Side Chains at the Interface of a Minibinder and a Histidine Kinase

The surface this binder covers is a largely helical patch, bordered by strands, on a histidine kinase from Spirochaetota. The target sequence may be just one domain of that protein.

Target: MHYTLCDMIADITANSVEAGATHITLECIQTQDALDVTVADNGKGMSSETLVKAEDPFFTDGKKHPNRKVGLGIPFLIQTAEETDGSWDIQSVPGKGTTVTMKFNLANIDTPPVGNLPDLFLDVLTLPGNYDMDIHRTHDAAGLDYTVNRNELKDALGGELESAESQILLRKFIESQEV

Starting binder, 76 residues: EDVRERYEDAERYEVEVDGETYYLYFSDENYLLIVNEDDEIIVEARAPGFSPELVARYPELIGRLFLILALRRARR

Computed backbone of the complex, before any changes:
Amino acid sequence: MHYTLCDMIADITANSVEAGATHITLECIQTQDALDVTVADNGKGMSSETLVKAEDPFFTDGKKHPNRKVGLGIPFLIQTAEETDGSWDIQSVPGKGTTVTMKFNLANIDTPPVGNLPDLFLDVLTLPGNYDMDIHRTHDAAGLDYTVNRNELKDALGGELESAESQILLRKFIESQEV
Amino acid sequence: EDVRERYEDAERYEVEVDGETYYLYFSDENYLLIVNEDDEIIVEARAPGFSPELVARYPELIGRLFLILALRRARR
Repeated sequence: MHYTLCDMIADITANSVEAGATHITLECIQTQDALDVTVADNGKGMSSETLVKAEDPFFTDGKKHPNRKVGLGIPFLIQTAEETDGSWDIQSVPGKGTTVTMKFNLANIDTPPVGNLPDLFLDVLTLPGNYDMDIHRTHDAAGLDYTVNRNELKDALGGELESAESQILLRKFIESQEV
Repeated sequence: EDVRERYEDAERYEVEVDGETYYLYFSDENYLLIVNEDDEIIVEARAPGFSPELVARYPELIGRLFLILALRRARR
């Protein structure tokens, strides 16, 4: 229906692949009232000037665009965090990579729904590209604490993640980790 | 043990990982059991999205997926 926290995290994670990262870490730490997310990559990184532009909800292609219909990952993160008593941080160094930290307040009625974490994990594990990825997921109230690695999952599935068969099995496997 | 009773009527599937043999069982309540050759439990998990038909069709792939987490934890 509407844009969820998982949708936002997926958009931010896709930026890491687009930045040419060969390794991405996604950490999703959930407590009763919070979802804390870190996306860290070893991609090309951003200058201070590029980062300011990436944070502007109206900036596209080097120009401001006041009629954006769909929120960008980073600008939407900033808007959501500031409107719902969350927080955000972006550390980026040209040539070294980017780390985006998101802290969402789940007790705030205006915070978007979390969305489907298995769908998020499937989406970011199966983006096109030659990157490795570690996903670490905890949910203390549910007793969840697991880590999956993209290359290990690919090897288990016979060396590919693209077939419908592999994606079906991978999704069901991730769903099993959430019970 | 008590957990094994859940799998008394389950078919056994052979799964090989890195030259080691494991045996996979899937219950009608969608629980999954993997044991090693010494009959030691390596994985016992709820797998509600799976079915006996799906497990019968892809036992090697499913076994390898569930073994990754268990073997990863053992190495830590």

All structures and outcomes here are computed, with each effect judged from a model of the complex and nothing measured in a laboratory.

The target's helices present a hydrophobic face of A156, L157, L169 and F173, with E152 and the strand residue D134 forming an acidic site nearby. The binder lays its third helix across this surface. Each candidate makes replacements in the binder and is compared with the baseline, the best design so far, which is initially the starting sequence.

Does R46W+L65P strengthen or weaken the complex with the target? It is predicted to weaken it greatly, and the model cannot place the binder reliably. Binder L65 sits in the third helix against target A156, L157, L169 and F173, whereas R46, on a strand, only grazes target S176 and V179. Proline would remove much of that hydrophobic contact and disrupt the helix, making it the likelier cause, though the tryptophan may contribute.

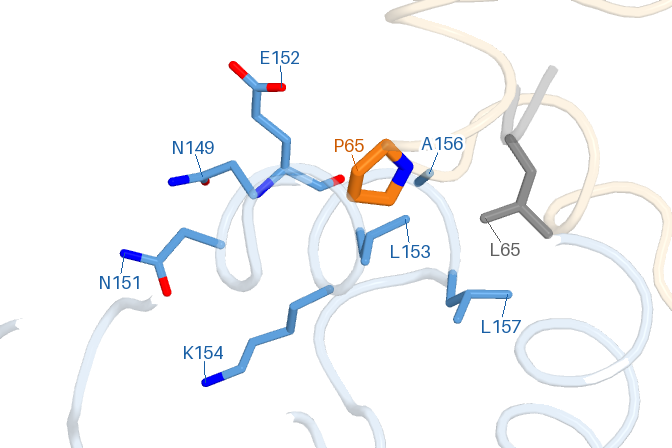
L65P, overlaid on the earlier pose near target L153, A156 and L157, with the old side chain gray, the new one orange and target residues blue. Here and below, any dashes link polar atoms that lie close in one sampled model; the text follows the consensus of the predictions, so the two can differ.

Is binding worse or better with R72F+R73Q? Worse, by prediction. Binder R72, on the third helix, forms salt bridges with target D134 and E152; phenylalanine rests against E152 but cannot pair with either charge. Position 73 only brushes the strand around target D145 and Y146, before and after. The lost charge pairing probably matters most.

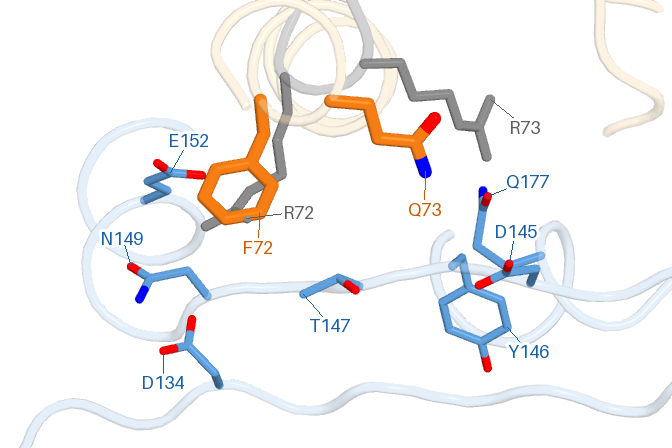
R72F+R73Q beside target D134, D145, Y146 and E152.

Suppose someone swapped in P48E+R72K. Would that be an upgrade? No, the model predicts a large downgrade and finds no convincing arrangement. Lysine keeps the positive charge, but is shorter than arginine and may not span target D134 and E152. Meanwhile, a loop proline resting on target V179 becomes a flexible, charged glutamate. Either replacement could be responsible.

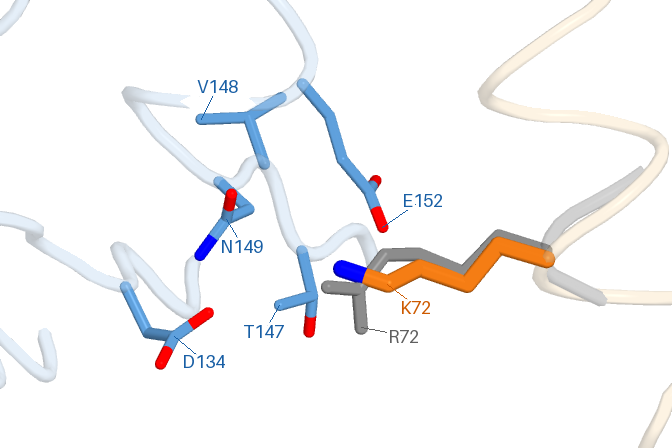
R72K near target D134, N149 and E152.

Could you say whether R46F+P48F is a favourable change for binding? No, it is predicted to be very unfavourable. Both phenylalanines lie against target V179, which binder P48 already covered and R46 scarcely reached. These contacts do not explain the decline, although losing proline's rigidity might unsettle the loop.

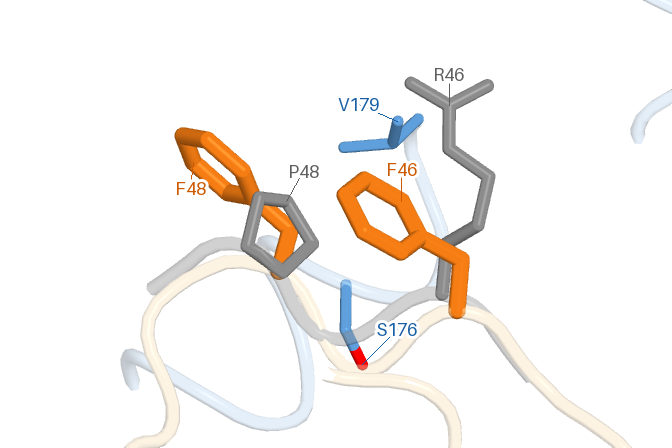
R46F+P48F beside target S176 and V179.

Would the binder bind better or worse after F66D+R72Y? Much worse, the model suggests, with no dependable placement. Binder F66, on the third helix, lies against target F173 and S176, and aspartate would put a charge on that largely nonpolar spot. Tyrosine also cannot reproduce R72's salt bridges, so both replacements plausibly hurt.

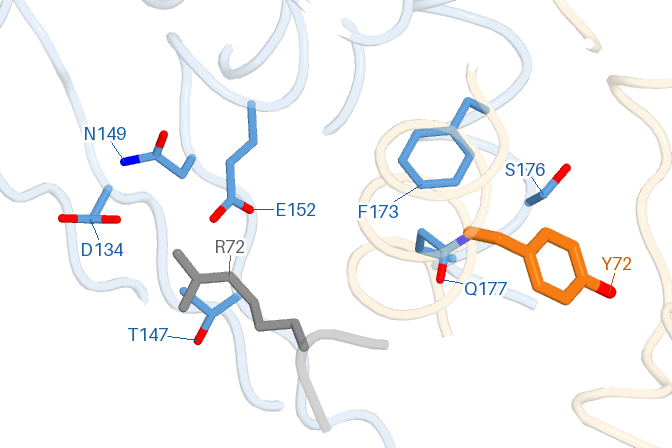
R72Y, overlaid on the earlier pose near target D134, T147 and E152.

Does E40G+R73E strengthen or weaken the complex? It weakens the modelled complex considerably. Binder loop position 40 has no lasting contact with the target in either form, and position 73 loses only a faint touch on target D145, Y146 and Q177. So little changes that the contacts leave this result unexplained. Glycine might loosen the fold, or glutamate might be poorly accommodated in this setting.

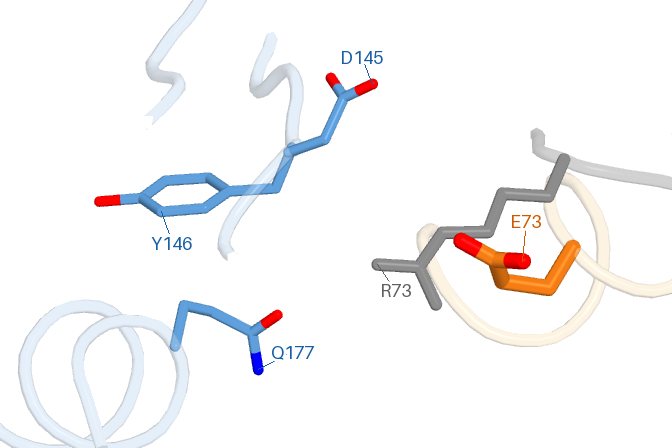
R73E near target D145, Y146 and Q177.

Is binding worse or better with I62V+F66Y? It is expected to be worse. At binder position 62, in the third helix, the shorter valine nearly loses touch with target L169. Tyrosine at 66 keeps target F173 but gives up S176. Elsewhere, binder G49's backbone hydrogen bond moves from target K172 to S176, and L69 loses target Q177. New contacts from binder P48 to target S176 and from R64 to the D155 backbone apparently do not compensate for the looser fit.

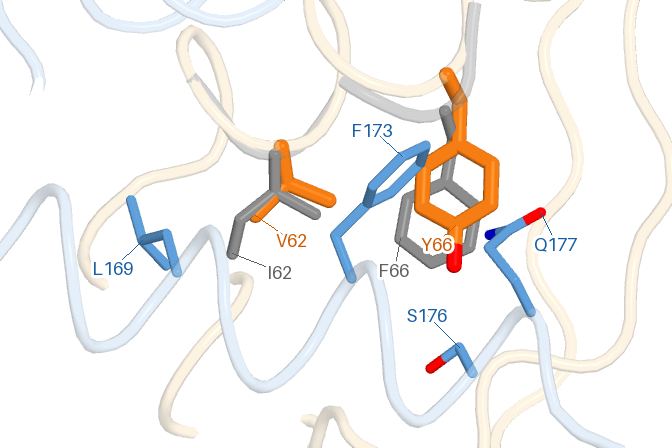
I62V+F66Y against target L169, F173 and S176.

Suppose F50N+L61Y were swapped in. Would that be an upgrade? No, a steep downgrade is predicted, and the binder's position becomes uncertain. Binder F50 reaches from a loop onto target K172 and F173, while L61, in the third helix, fits against target L157 and L169. Asparagine offers little nonpolar surface and tyrosine may be too bulky, but their effects cannot be separated.

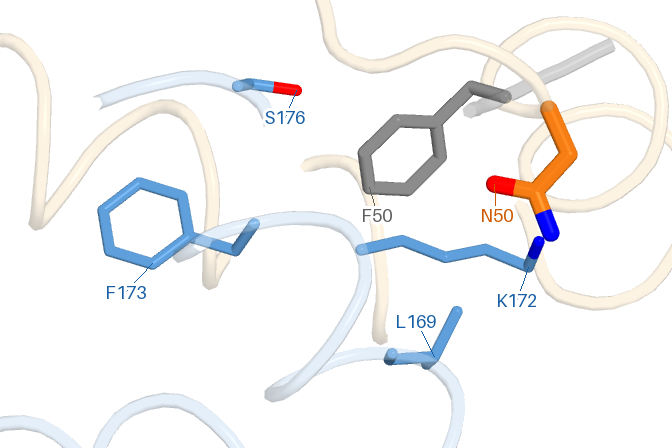
F50N, overlaid on the earlier pose near target L169, K172 and F173.

Is G49D+L65V a favourable change? No, it is strongly unfavourable in the model, which settles on no reliable complex. Binder G49 makes a backbone hydrogen bond to target K172, and adding a side chain might distort that loop. Valine at 65 stays hydrophobic, but has less reach than leucine toward target L157 and F173 and is less suited to a helix.

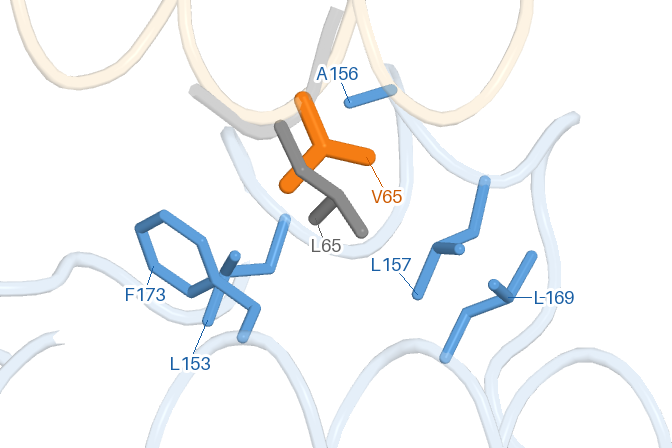
L65V among target A156, L157, L169 and F173.

Would the binder bind better or worse after S51T+Y58H? Neither; predicted binding is similar, and the baseline stays. Histidine at binder loop position 58 preserves tyrosine's contacts with target E165 and L169 and adds a hydrogen bond to E165. Position 51 makes no persistent contact either way. A smaller polar ring seems acceptable at this edge, but an extra hydrogen bond need not bring a gain.

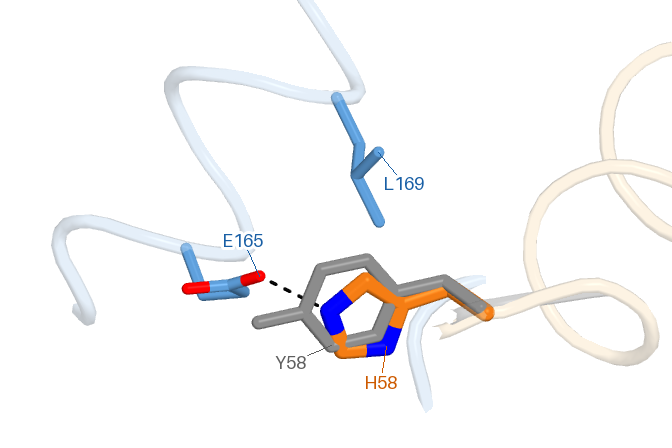
Y58H beside target E165 and L169.

Does R72L+R75Y strengthen or weaken the complex? The prediction is a severe weakening, with no trustworthy binding position. Both replacements remove positive charge from the end of the third helix, where binder R72 pairs with target D134 and E152 and R75 just reaches E152. Leucine and tyrosine are probably poor partners for this acidic site.

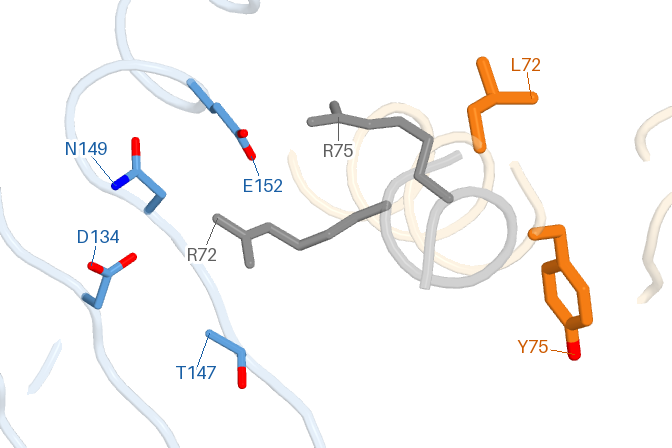
R72L+R75Y, overlaid on the earlier pose near target D134 and E152.

Is binding worse or better with D2S+I68A? Better, by prediction, and this candidate becomes the baseline. Binder I68, in the third helix, lay against target E152 and A156, whereas alanine hardly reaches E152. Binder R64 gains a hydrogen bond to the backbone of target D155, so trimming the side chain may let the helix settle more comfortably. Position 2, in the first helix, makes no regular target contact, but an indirect contribution from D2S cannot be excluded.

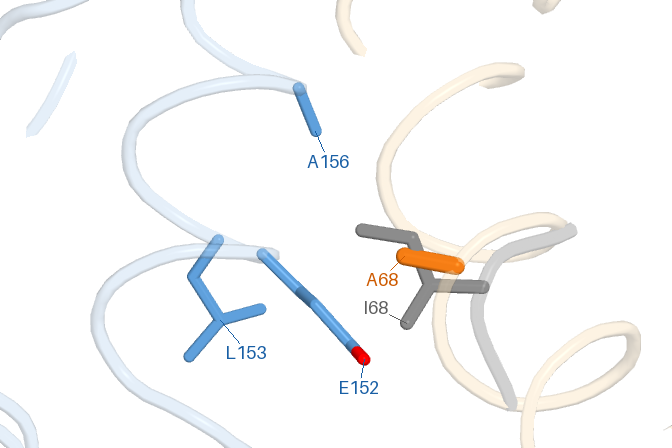
I68A near target E152, L153 and A156.

Suppose F50E+Y58W were swapped into this baseline. Would that be an upgrade? No, the computed result is a major downgrade, without a credible arrangement of the complex. Glutamate at 50 might seem a match for target K172, but it sacrifices the ring lying against K172 and F173. Tryptophan at 58 may also crowd target E165 and L169, where tyrosine and the smaller histidine both fit.

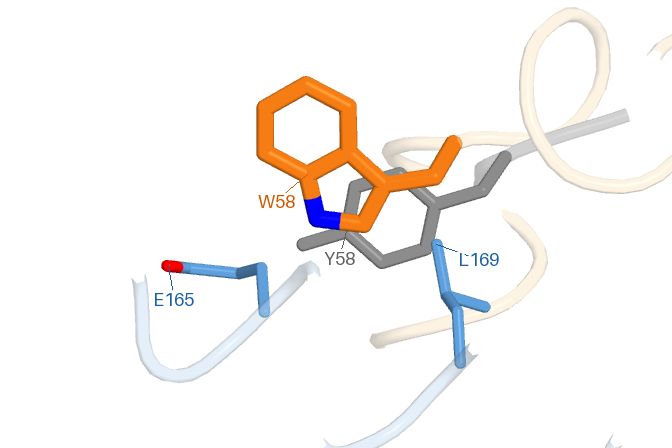
Y58W near target E165 and L169.

Could you say whether L61V+L69Q is a favourable change? It is predicted to be about neutral, so neither replacement is kept. Valine at 61 still meets target L157 and L169. Along the same helix, glutamine at 69 keeps leucine's contact with target F173 and trades Q177 for a hydrogen bond to the T147 backbone. However, binder R64 loses its bond to target D155, and L65 loses target L169. Gains and losses may cancel.

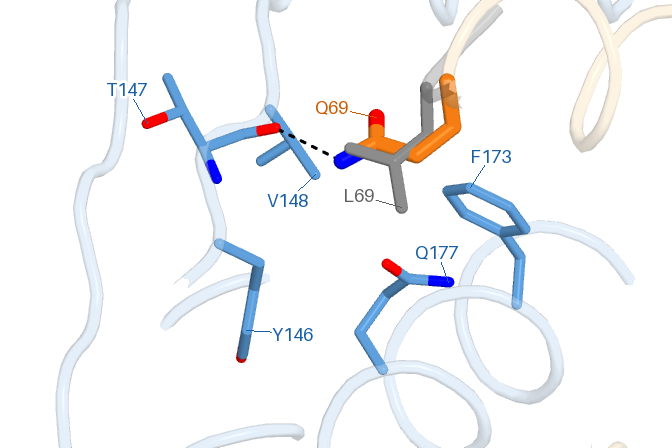
L69Q among target T147, V148, F173 and Q177.

Would the binder bind better or worse after R64G+R75S? Far worse, according to the model, which cannot position it with confidence. In this baseline, binder R64 rests on target A156 and hydrogen bonds to the backbones of D155 and A156, while R75 forms a salt bridge with target E152. Glycine and serine have neither the reach nor the charge for these roles, and glycine may also destabilise the helix.

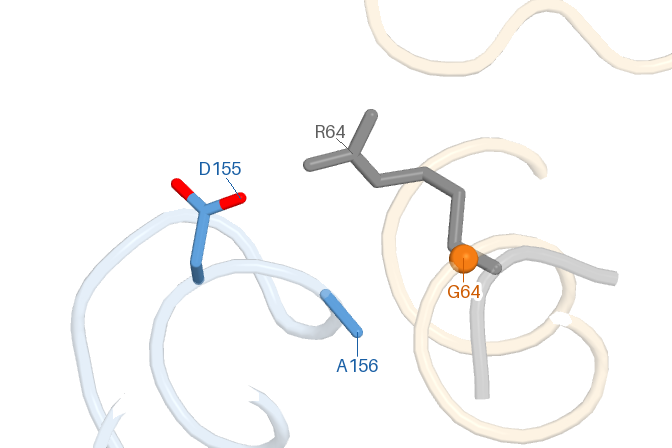
R64G, overlaid on the earlier pose near target D155 and A156.

Does L69Q+R73E strengthen or weaken the complex? It strengthens the predicted complex and becomes the baseline. Binder Q69 again keeps target F173, leaves Q177 and hydrogen bonds to the T147 backbone. Position 73 exchanges arginine's bond to the target D145 backbone for glutamate's bond to that of T147. Binder R72 also gains a hydrogen bond to target T147 and contacts with V148 and N149, suggesting a closer fit along the strand. L69Q was neutral alongside L61V, and R73E did badly alongside E40G on the starting design, so context appears to matter and neither earns the credit alone.

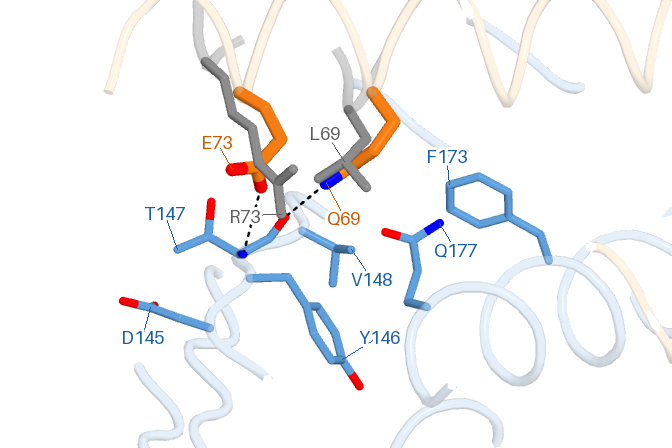
L69Q+R73E beside target D145, T147, V148 and F173.

Is binding worse or better with F50Y+I62F? Much worse, the model predicts, with the binder's placement left unresolved, so the baseline stays. Tyrosine adds only a hydroxyl to the binder ring lying on target K172 and F173, while phenylalanine at 62 puts a much larger group where isoleucine meets target L169. Crowding at either site is plausible.

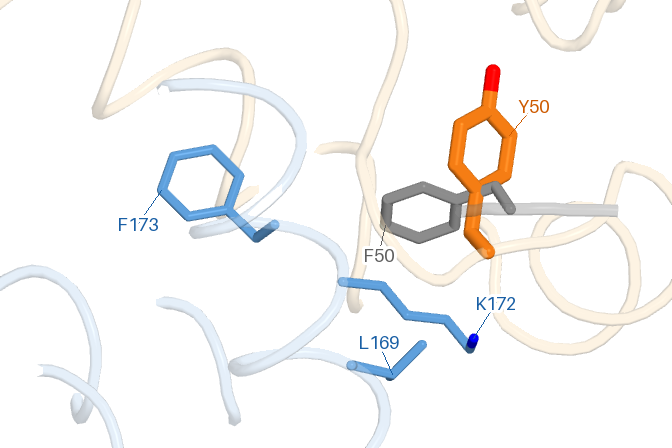
F50Y, overlaid on the earlier pose near target L169, K172 and F173.

The best design overall carries D2S+I68A+L69Q+R73E. Its predicted binding is far better than that of the starting design, and the model is confident in its interface.

Final binder: ESVRERYEDAERYEVEVDGETYYLYFSDENYLLIVNEDDEIIVEARAPGFSPELVARYPELIGRLFLAQALREARR

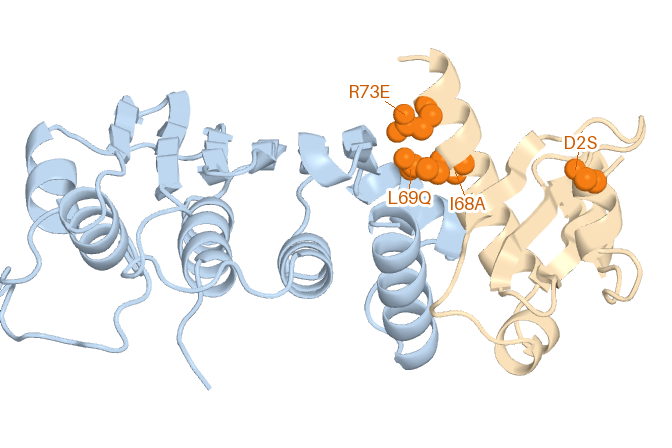
The whole final complex, with the target pale blue, the binder pale orange and the side chains that differ from the start shown as orange spheres.

The predictions favour a closely fitted hydrophobic centre, with binder F50, L54, L61, I62, L65 and F66 covering target A156, L157, L169, K172 and F173. Candidates that put charge, proline or extra bulk here fared poorly, although valine was tolerated at 61. They also favour keeping P48 and G49 in the loop, and a ring such as tyrosine or histidine at 58.

Around that centre, the models favour arginine at 72 for target D134 and E152, at 75 for E152, and at 64 for the D155 and A156 backbones. Small alanine suits position 68 in the best design, while Q69 and E73 together provide polar partners for the target T147 backbone. The changes to avoid are those that strip these three arginines or crowd or hollow out the centre. Because every candidate changed two residues, these preferences are firmer as a pattern than for any single position.